Client: The site on this bacterial XRE family transcriptional regulator mixes acidic side chains with histidines, a tyrosine and an isoleucine, spread over helices and loops. How does a nanobody satisfy the charges while covering the greasy parts?

The target is: MIVYDKFWETMKRCEESTYTLINHYNISSGTIDRIRKGQGITTAKLDDFCQIFHCRVEDLITYVEPADGEPHSPYSEKSPK

The starting nanobody is: QVQLQESGGGLVQAGGSLRLSCAASGSTFSRNRVGWYRQAPGKEREFVATIYIFGNTKYADSVKGRFTISRDNAKNTVYLQMNSLKPEDTAVYYCAVRGGPDSSYGELYYYWGQGTQVTVSS

Consultant: In the starting model, the binder's Arg33 in CDR1 and Arg98 in CDR3 form salt bridges with target Glu16. CDR2 lies against a helical patch of target His24, Tyr25, Gln51 and Ile52. All structures and binding outcomes here are computed, not measured. Numbering runs sequentially along each chain, without an antibody scheme. Each step modifies the baseline, the best design so far, and only predicted gains carry forward.

Client: Is Leu108→Val in CDR3 an upgrade for binding?

Consultant: Yes, a predicted upgrade, so it joins the baseline. Leucine rests on target Cys14 and Glu15, while the shorter valine keeps only Cys14. Withdrawing a greasy group from a carboxylate may help, though binder Asn56 also loses a hydrogen bond to the target's His24 backbone.

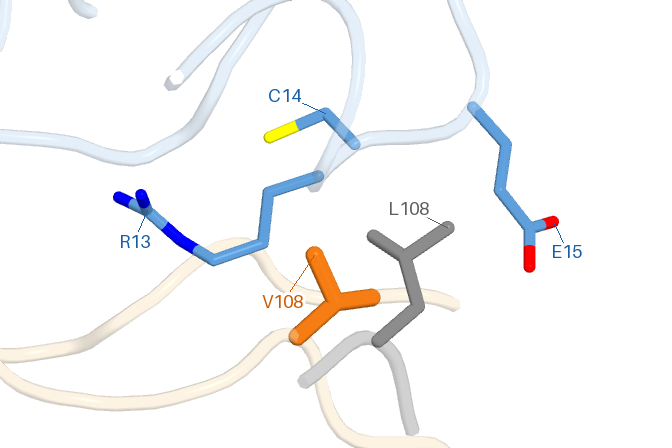
Leu108→Val near target Arg13, Cys14 and Glu15, with the old side chain gray, the new one orange and target residues blue. These views use one predicted model apiece and draw its polar contacts as dashes; some don't hold up in repeat predictions, and the text doesn't count them.

Client: Are Ile53→Ser in CDR2, with Ser104→Ala and Gly106→Leu in CDR3, expected to enhance or reduce affinity?

Consultant: Expected to reduce it sharply. Ile53 nestles against target Tyr25, Gln51 and Ile52, whereas Ser104 only grazes target Arg56 and Asp59, and Gly106 target Arg13. The variant cannot be placed reliably, and no single mutation can be blamed.

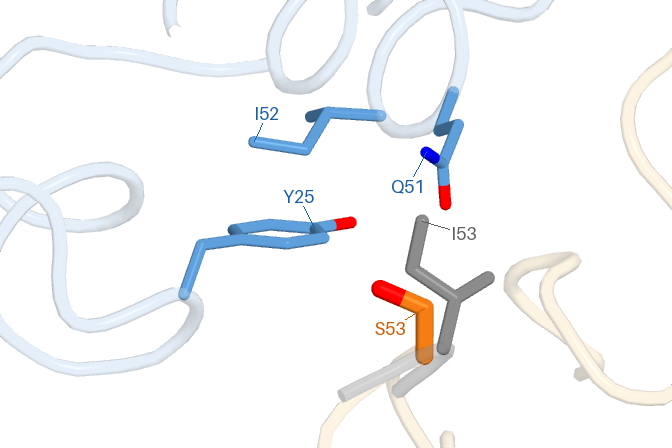
Ile53→Ser beside target Tyr25, Gln51 and Ile52.

Client: How does Ile53→Gly with Asn56→Asp, both in CDR2, stack up against the baseline?

Consultant: Far behind in predicted binding, with no dependable pose. Asn56 had hydrogen-bonded to target Asn26 and the backbone of target Asn23. Aspartate cannot donate such bonds, but the isoleucine side chain disappears too, so the cause is unresolved.

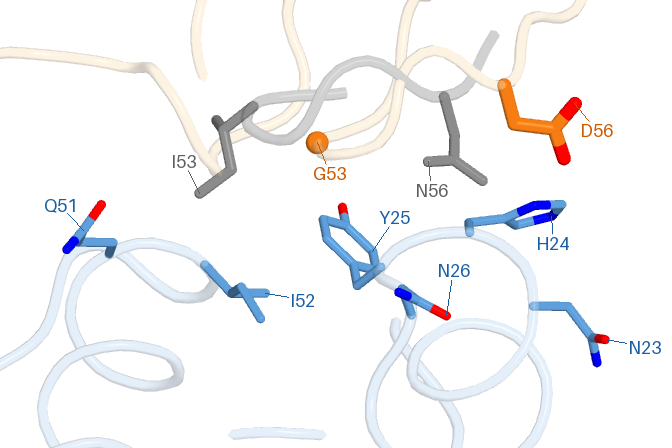
Asn56→Asp and Ile53→Gly with target Asn23 through Asn26, Gln51 and Ile52.

Client: Is Tyr110→Trp in CDR3 an upgrade?

Consultant: No, a predicted downgrade. Tyrosine just brushes target Glu15, and with the larger ring the model finds no convincing placement. So light a contact does not explain the loss.

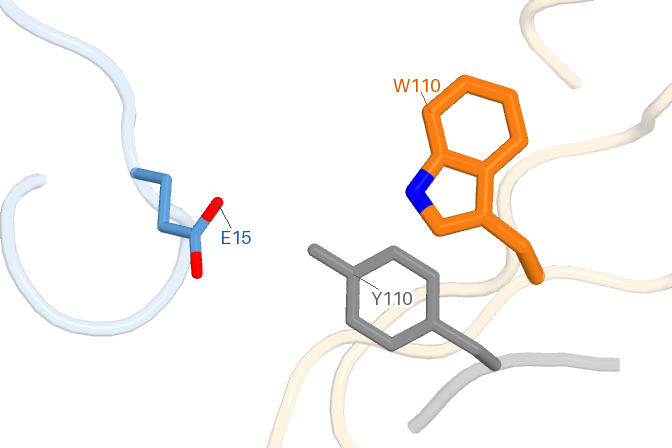
Tyr110→Trp beside target Glu15.

Client: Should Arg98→Lys, Ser103→Glu and Ser104→Glu, all in CDR3, enhance or reduce affinity?

Consultant: They are expected to reduce it, and the pose becomes uncertain. Arg98 pairs with target Glu16 and hydrogen-bonds to the target's Cys14 backbone, a double role that lysine may fill less well. The serines skim target Arg56 and Asp59, so glutamates there could also meet repulsion from the aspartate.

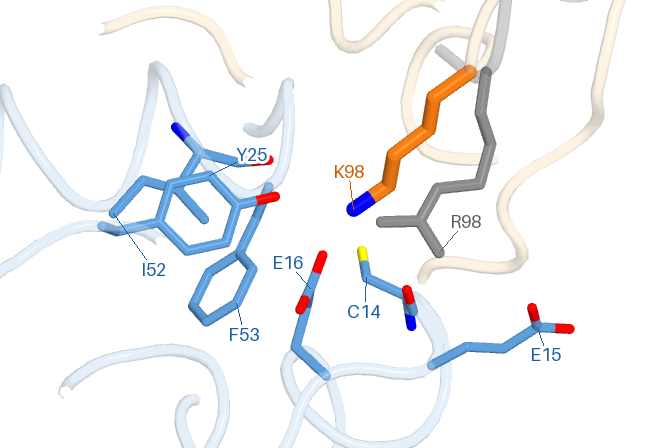
Arg98→Lys laid onto the earlier pose, near target Cys14, Glu16 and Ile52.

Client: Where do Tyr52→Trp and Asn56→Leu in CDR2, plus Gly100→Tyr in CDR3, stand against the baseline?

Consultant: Far behind, by prediction. Tyr52 hydrogen-bonds to target His24 and leans on target Tyr25, Asn56 supplies polar bonds nearby, and Gly100 sits at the edge of target His54. Crowding or lost hydrogen bonds could explain why no clear pose emerges.

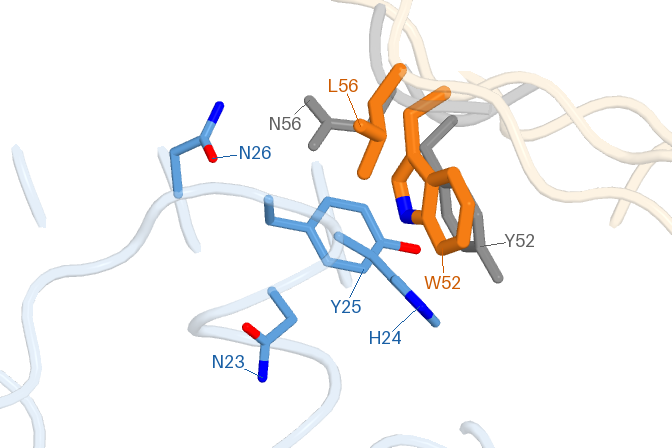
Tyr52→Trp and Asn56→Leu laid onto the earlier pose, by target Asn23 through Asn26.

Client: Is Ile53→Gly alone an upgrade?

Consultant: No, a large predicted downgrade, without a trustworthy pose. Glycine gives up the packing against target Tyr25, Gln51 and Ile52 and makes the backbone more flexible. This particular baseline apparently cannot absorb that.

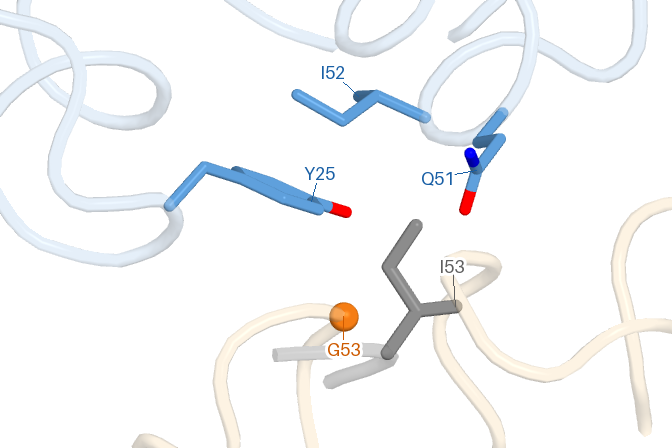
Ile53→Gly facing target Tyr25, Gln51 and Ile52.

Client: Would Ile53→Tyr, with Gly99→Ala and Gly106→Pro in CDR3, raise or lower affinity?

Consultant: A steep drop is expected, and the binder's placement is unresolved. Tyrosine may be too bulky for isoleucine's spot. The glycines only skirt target His54 and Arg13, but replacing them restricts the loop's shape, which might matter as much.

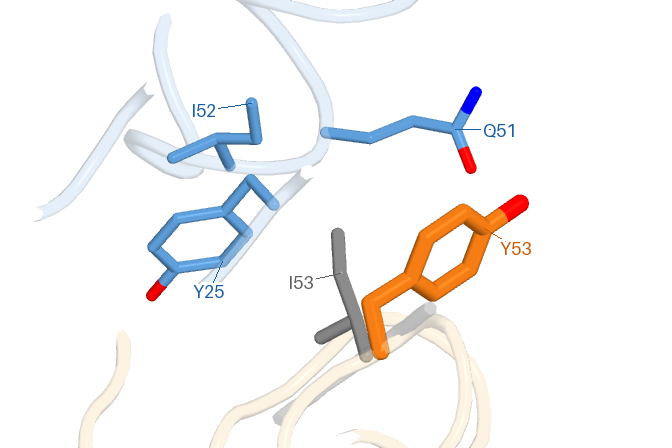
Ile53→Tyr laid onto the earlier pose, by target Tyr25, Gln51 and Ile52.

Client: How does Tyr105→Asn in CDR3 compare?

Consultant: Roughly level in predicted binding, so tyrosine stays. Its ring makes glancing contact with target Asp59, and asparagine makes none that lasts. The ring seems to contribute little.

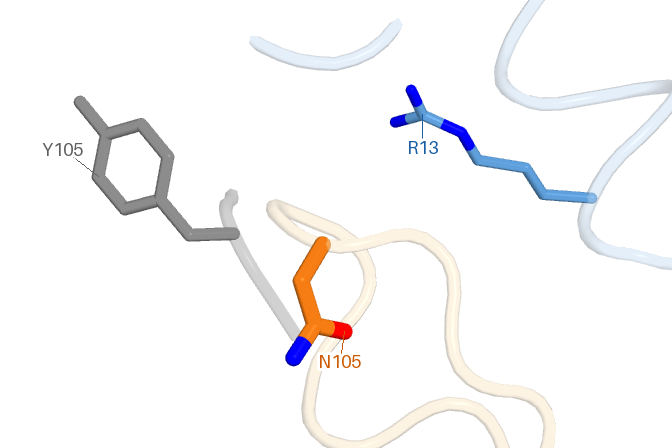
Tyr105→Asn near target Arg13.

Client: Is Asn32→His in CDR1, with Thr57→Leu and Lys58→Glu in CDR2, an upgrade?

Consultant: Yes, a predicted upgrade, and all three carry forward. Asparagine only grazes target His54, whereas histidine settles its ring against it. Position 57 has no stable contact either way, and position 58 stays at the fringe of target His24. Binder Pro101 also gains packing on target Cys14. The ring contact is a plausible contributor, but it is not isolated.

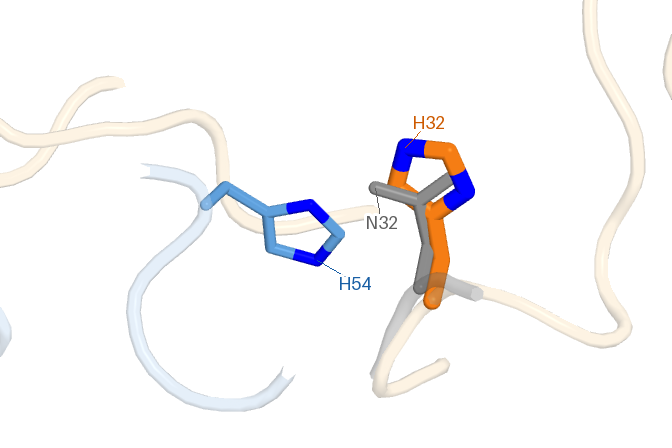
Asn32→His beside target His54.

Client: Is Asp102→Thr in CDR3 expected to enhance or reduce affinity?

Consultant: Expected to do neither, so it is left out. Neither side chain holds onto the target. Binder Ser104 picks up hydrogen bonds to target Asp59, but exposed bonds may merely replace ones to water.

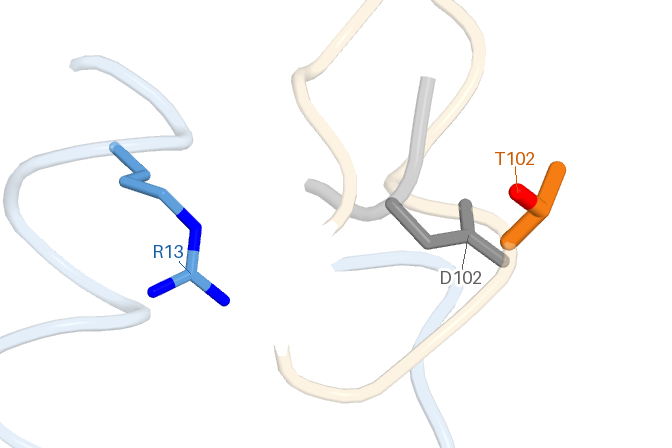
Asp102→Thr near target Arg13.

Client: How does Ile53→Gly stack up against the present baseline?

Consultant: Ahead in predicted binding, and it is kept. Isoleucine's packing dwindles to a light touch on target Tyr25. Binder Phe54 loses contact with target Asp48, and binder Asn56 its bond to target Asn26. In exchange, binder Arg31 hydrogen-bonds to target Gln51, and binder Arg33 to the target's Glu15 backbone. Only the mutations at 32, 57 and 58 separate this from the earlier loss with glycine alone. Perhaps they let the binder settle toward CDR1 once isoleucine is gone.

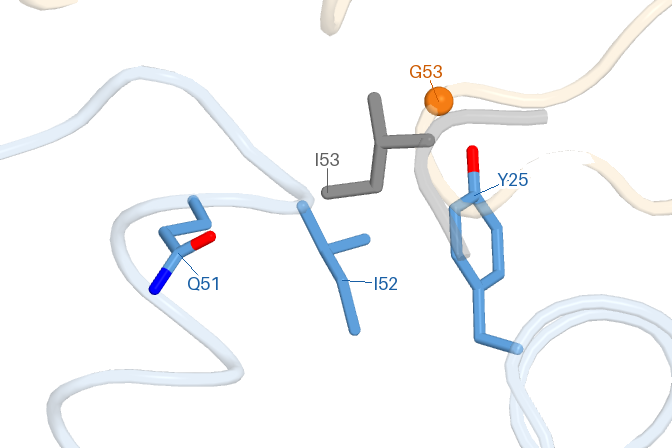
Ile53→Gly with target Tyr25, Gln51 and Ile52.

Client: Is Phe29→Leu in CDR1 with Tyr110→Trp an upgrade?

Consultant: Yes, a predicted upgrade, and both enter the baseline. Position 29 makes no lasting target contact before or after. Tyr110 by now lies against target Glu15 and hydrogen-bonds to it, and tryptophan, also an aromatic donor, does the same. These contacts do not explain the gain. Since tryptophan alone lost ground earlier, the changed background or Leu29 may be responsible.

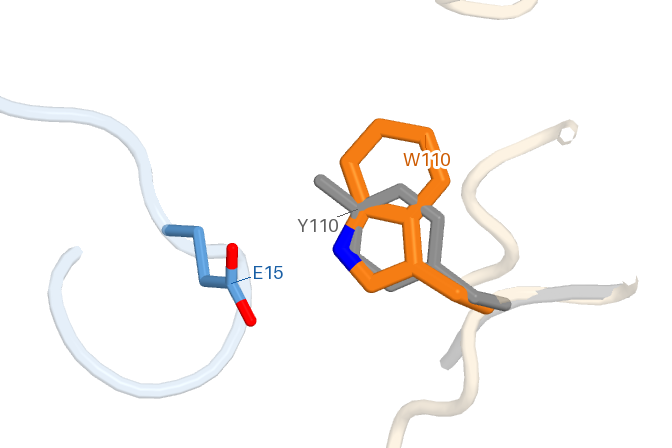
Tyr110→Trp next to target Glu15.

Client: Should Ser104→Arg enhance or reduce affinity?

Consultant: It is expected to reduce it. Neither residue engages the target steadily, although binder Val108 gains packing on target Arg13. The contacts leave the loss unexplained.

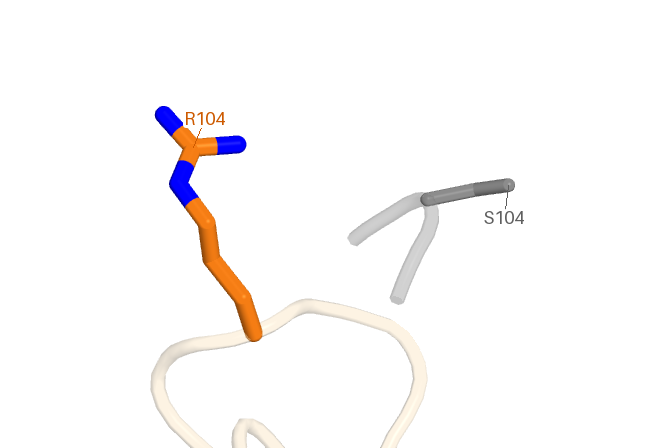
Ser104→Arg, with the old binder laid onto the new pose and no target residue close enough to draw.

Client: Where does Asn56→Asp alone stand?

Consultant: Roughly level by prediction, so asparagine remains. Here it simply rests on target His24. Aspartate keeps that contact and adds a hydrogen bond, whose benefit may be offset by the cost of stripping water from a charge.

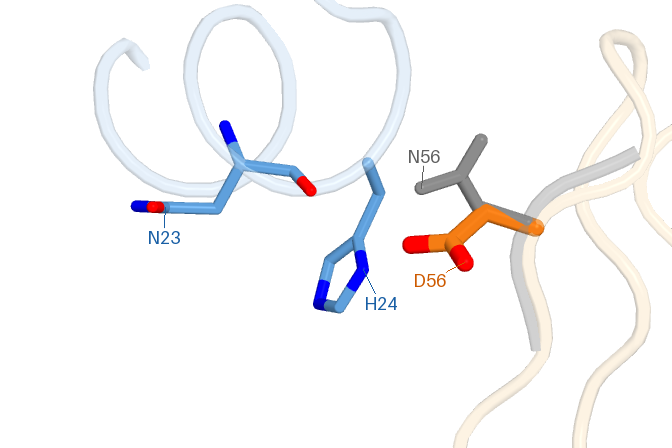
Asn56→Asp beside target Asn23 and His24.

Client: Is Arg33→Pro in CDR1 an upgrade?

Consultant: No, a large predicted downgrade, with no reliable docking. Arginine provides a salt bridge to target Glu16 and a hydrogen bond to the target's Glu15 backbone. Proline can make neither and may also distort the binder's backbone.

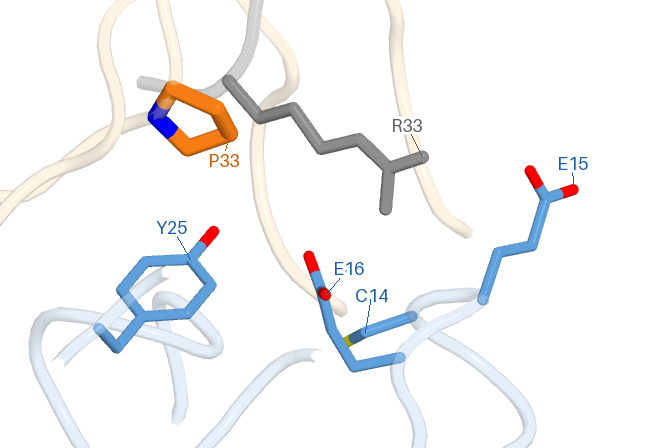
Arg33→Pro near target Cys14, Glu15, Glu16 and Tyr25.

Client: Are Glu58→Asn in CDR2, with Gly100→Ile and Pro101→Leu in CDR3, expected to strengthen or weaken binding?

Consultant: Expected to weaken it greatly, despite added contacts. Position 58 rests on target His24 either way. Ile100 presses on target His54, which glycine only brushed. Leu101 keeps proline's contact with target Cys55, reaches target Asp59 and forms a backbone-to-backbone hydrogen bond with target His54. The contacts do not account for the loss, though the glycine and proline may help shape the loop.

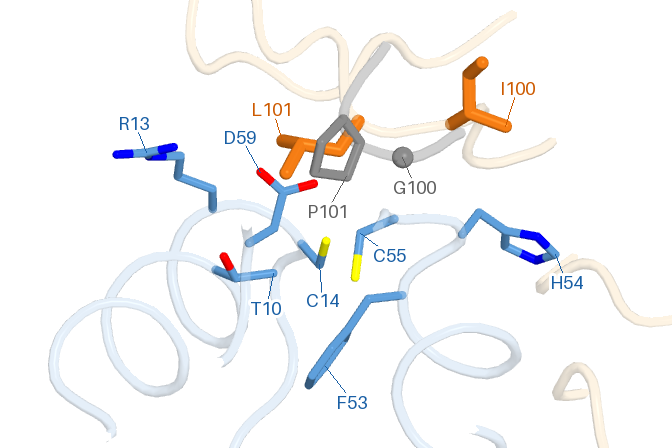
Pro101→Leu and Gly100→Ile near target Phe53, His54, Cys55 and Asp59.

Client: How does His32→Asp in CDR1 with Leu57→Arg in CDR2 stack up?

Consultant: Far behind in predicted binding, and no pose is convincing. Aspartate removes the ring lying against target His54, while arginine puts a charge where leucine skims target His24. Either could be at fault.

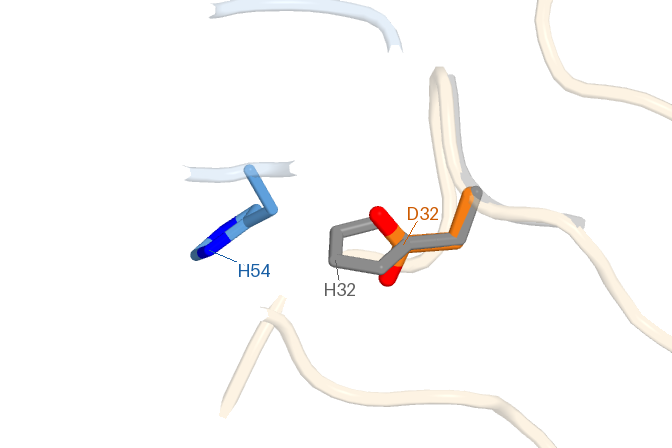
His32→Asp beside target His54.

Client: Which design comes out best overall?

Consultant: The one carrying Phe29→Leu, Asn32→His, Ile53→Gly, Thr57→Leu, Lys58→Glu, Leu108→Val and Tyr110→Trp. It is predicted to bind far better than the start, with moderate confidence in the modelled interface.

Its sequence is: QVQLQESGGGLVQAGGSLRLSCAASGSTLSRHRVGWYRQAPGKEREFVATIYGFGNLEYADSVKGRFTISRDNAKNTVYLQMNSLKPEDTAVYYCAVRGGPDSSYGEVYWYWGQGTQVTVSS

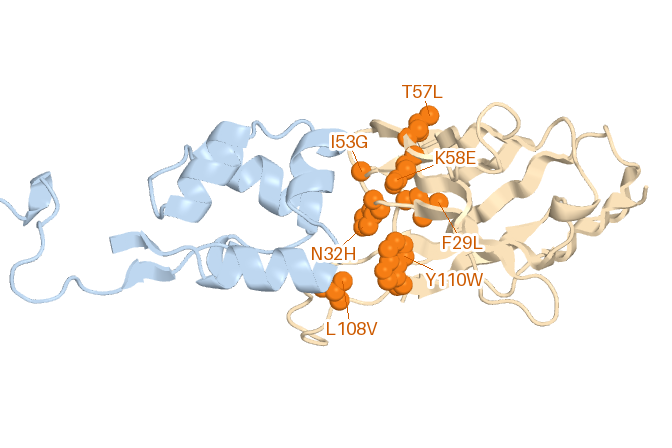
The final complex, with the target pale blue, the binder pale orange and side chains that differ from the start as orange spheres.

Client: So what does this target want from a binder?

Consultant: The predictions favor arginines at binder positions 33 and 98, which pair with target Glu16 and bond to nearby backbone. They favor the aromatic Tyr52 and Phe54 over the patch of target His24, Tyr25, Gln51 and Ile52. The best model also sets binder His32 against target His54, an aromatic hydrogen-bond donor at 110 against target Glu15, and binder Pro101 against target Cys55, with the compact valine at 108.

They disfavor proline at 33, arginine at 104, and the combinations that replace Arg98, His32 or the CDR3 glycines. Position 53 depends on context, preferring isoleucine at first and glycine once 32, 57 and 58 have changed. Extra hydrogen bonds at the margins bring no predicted gain by themselves.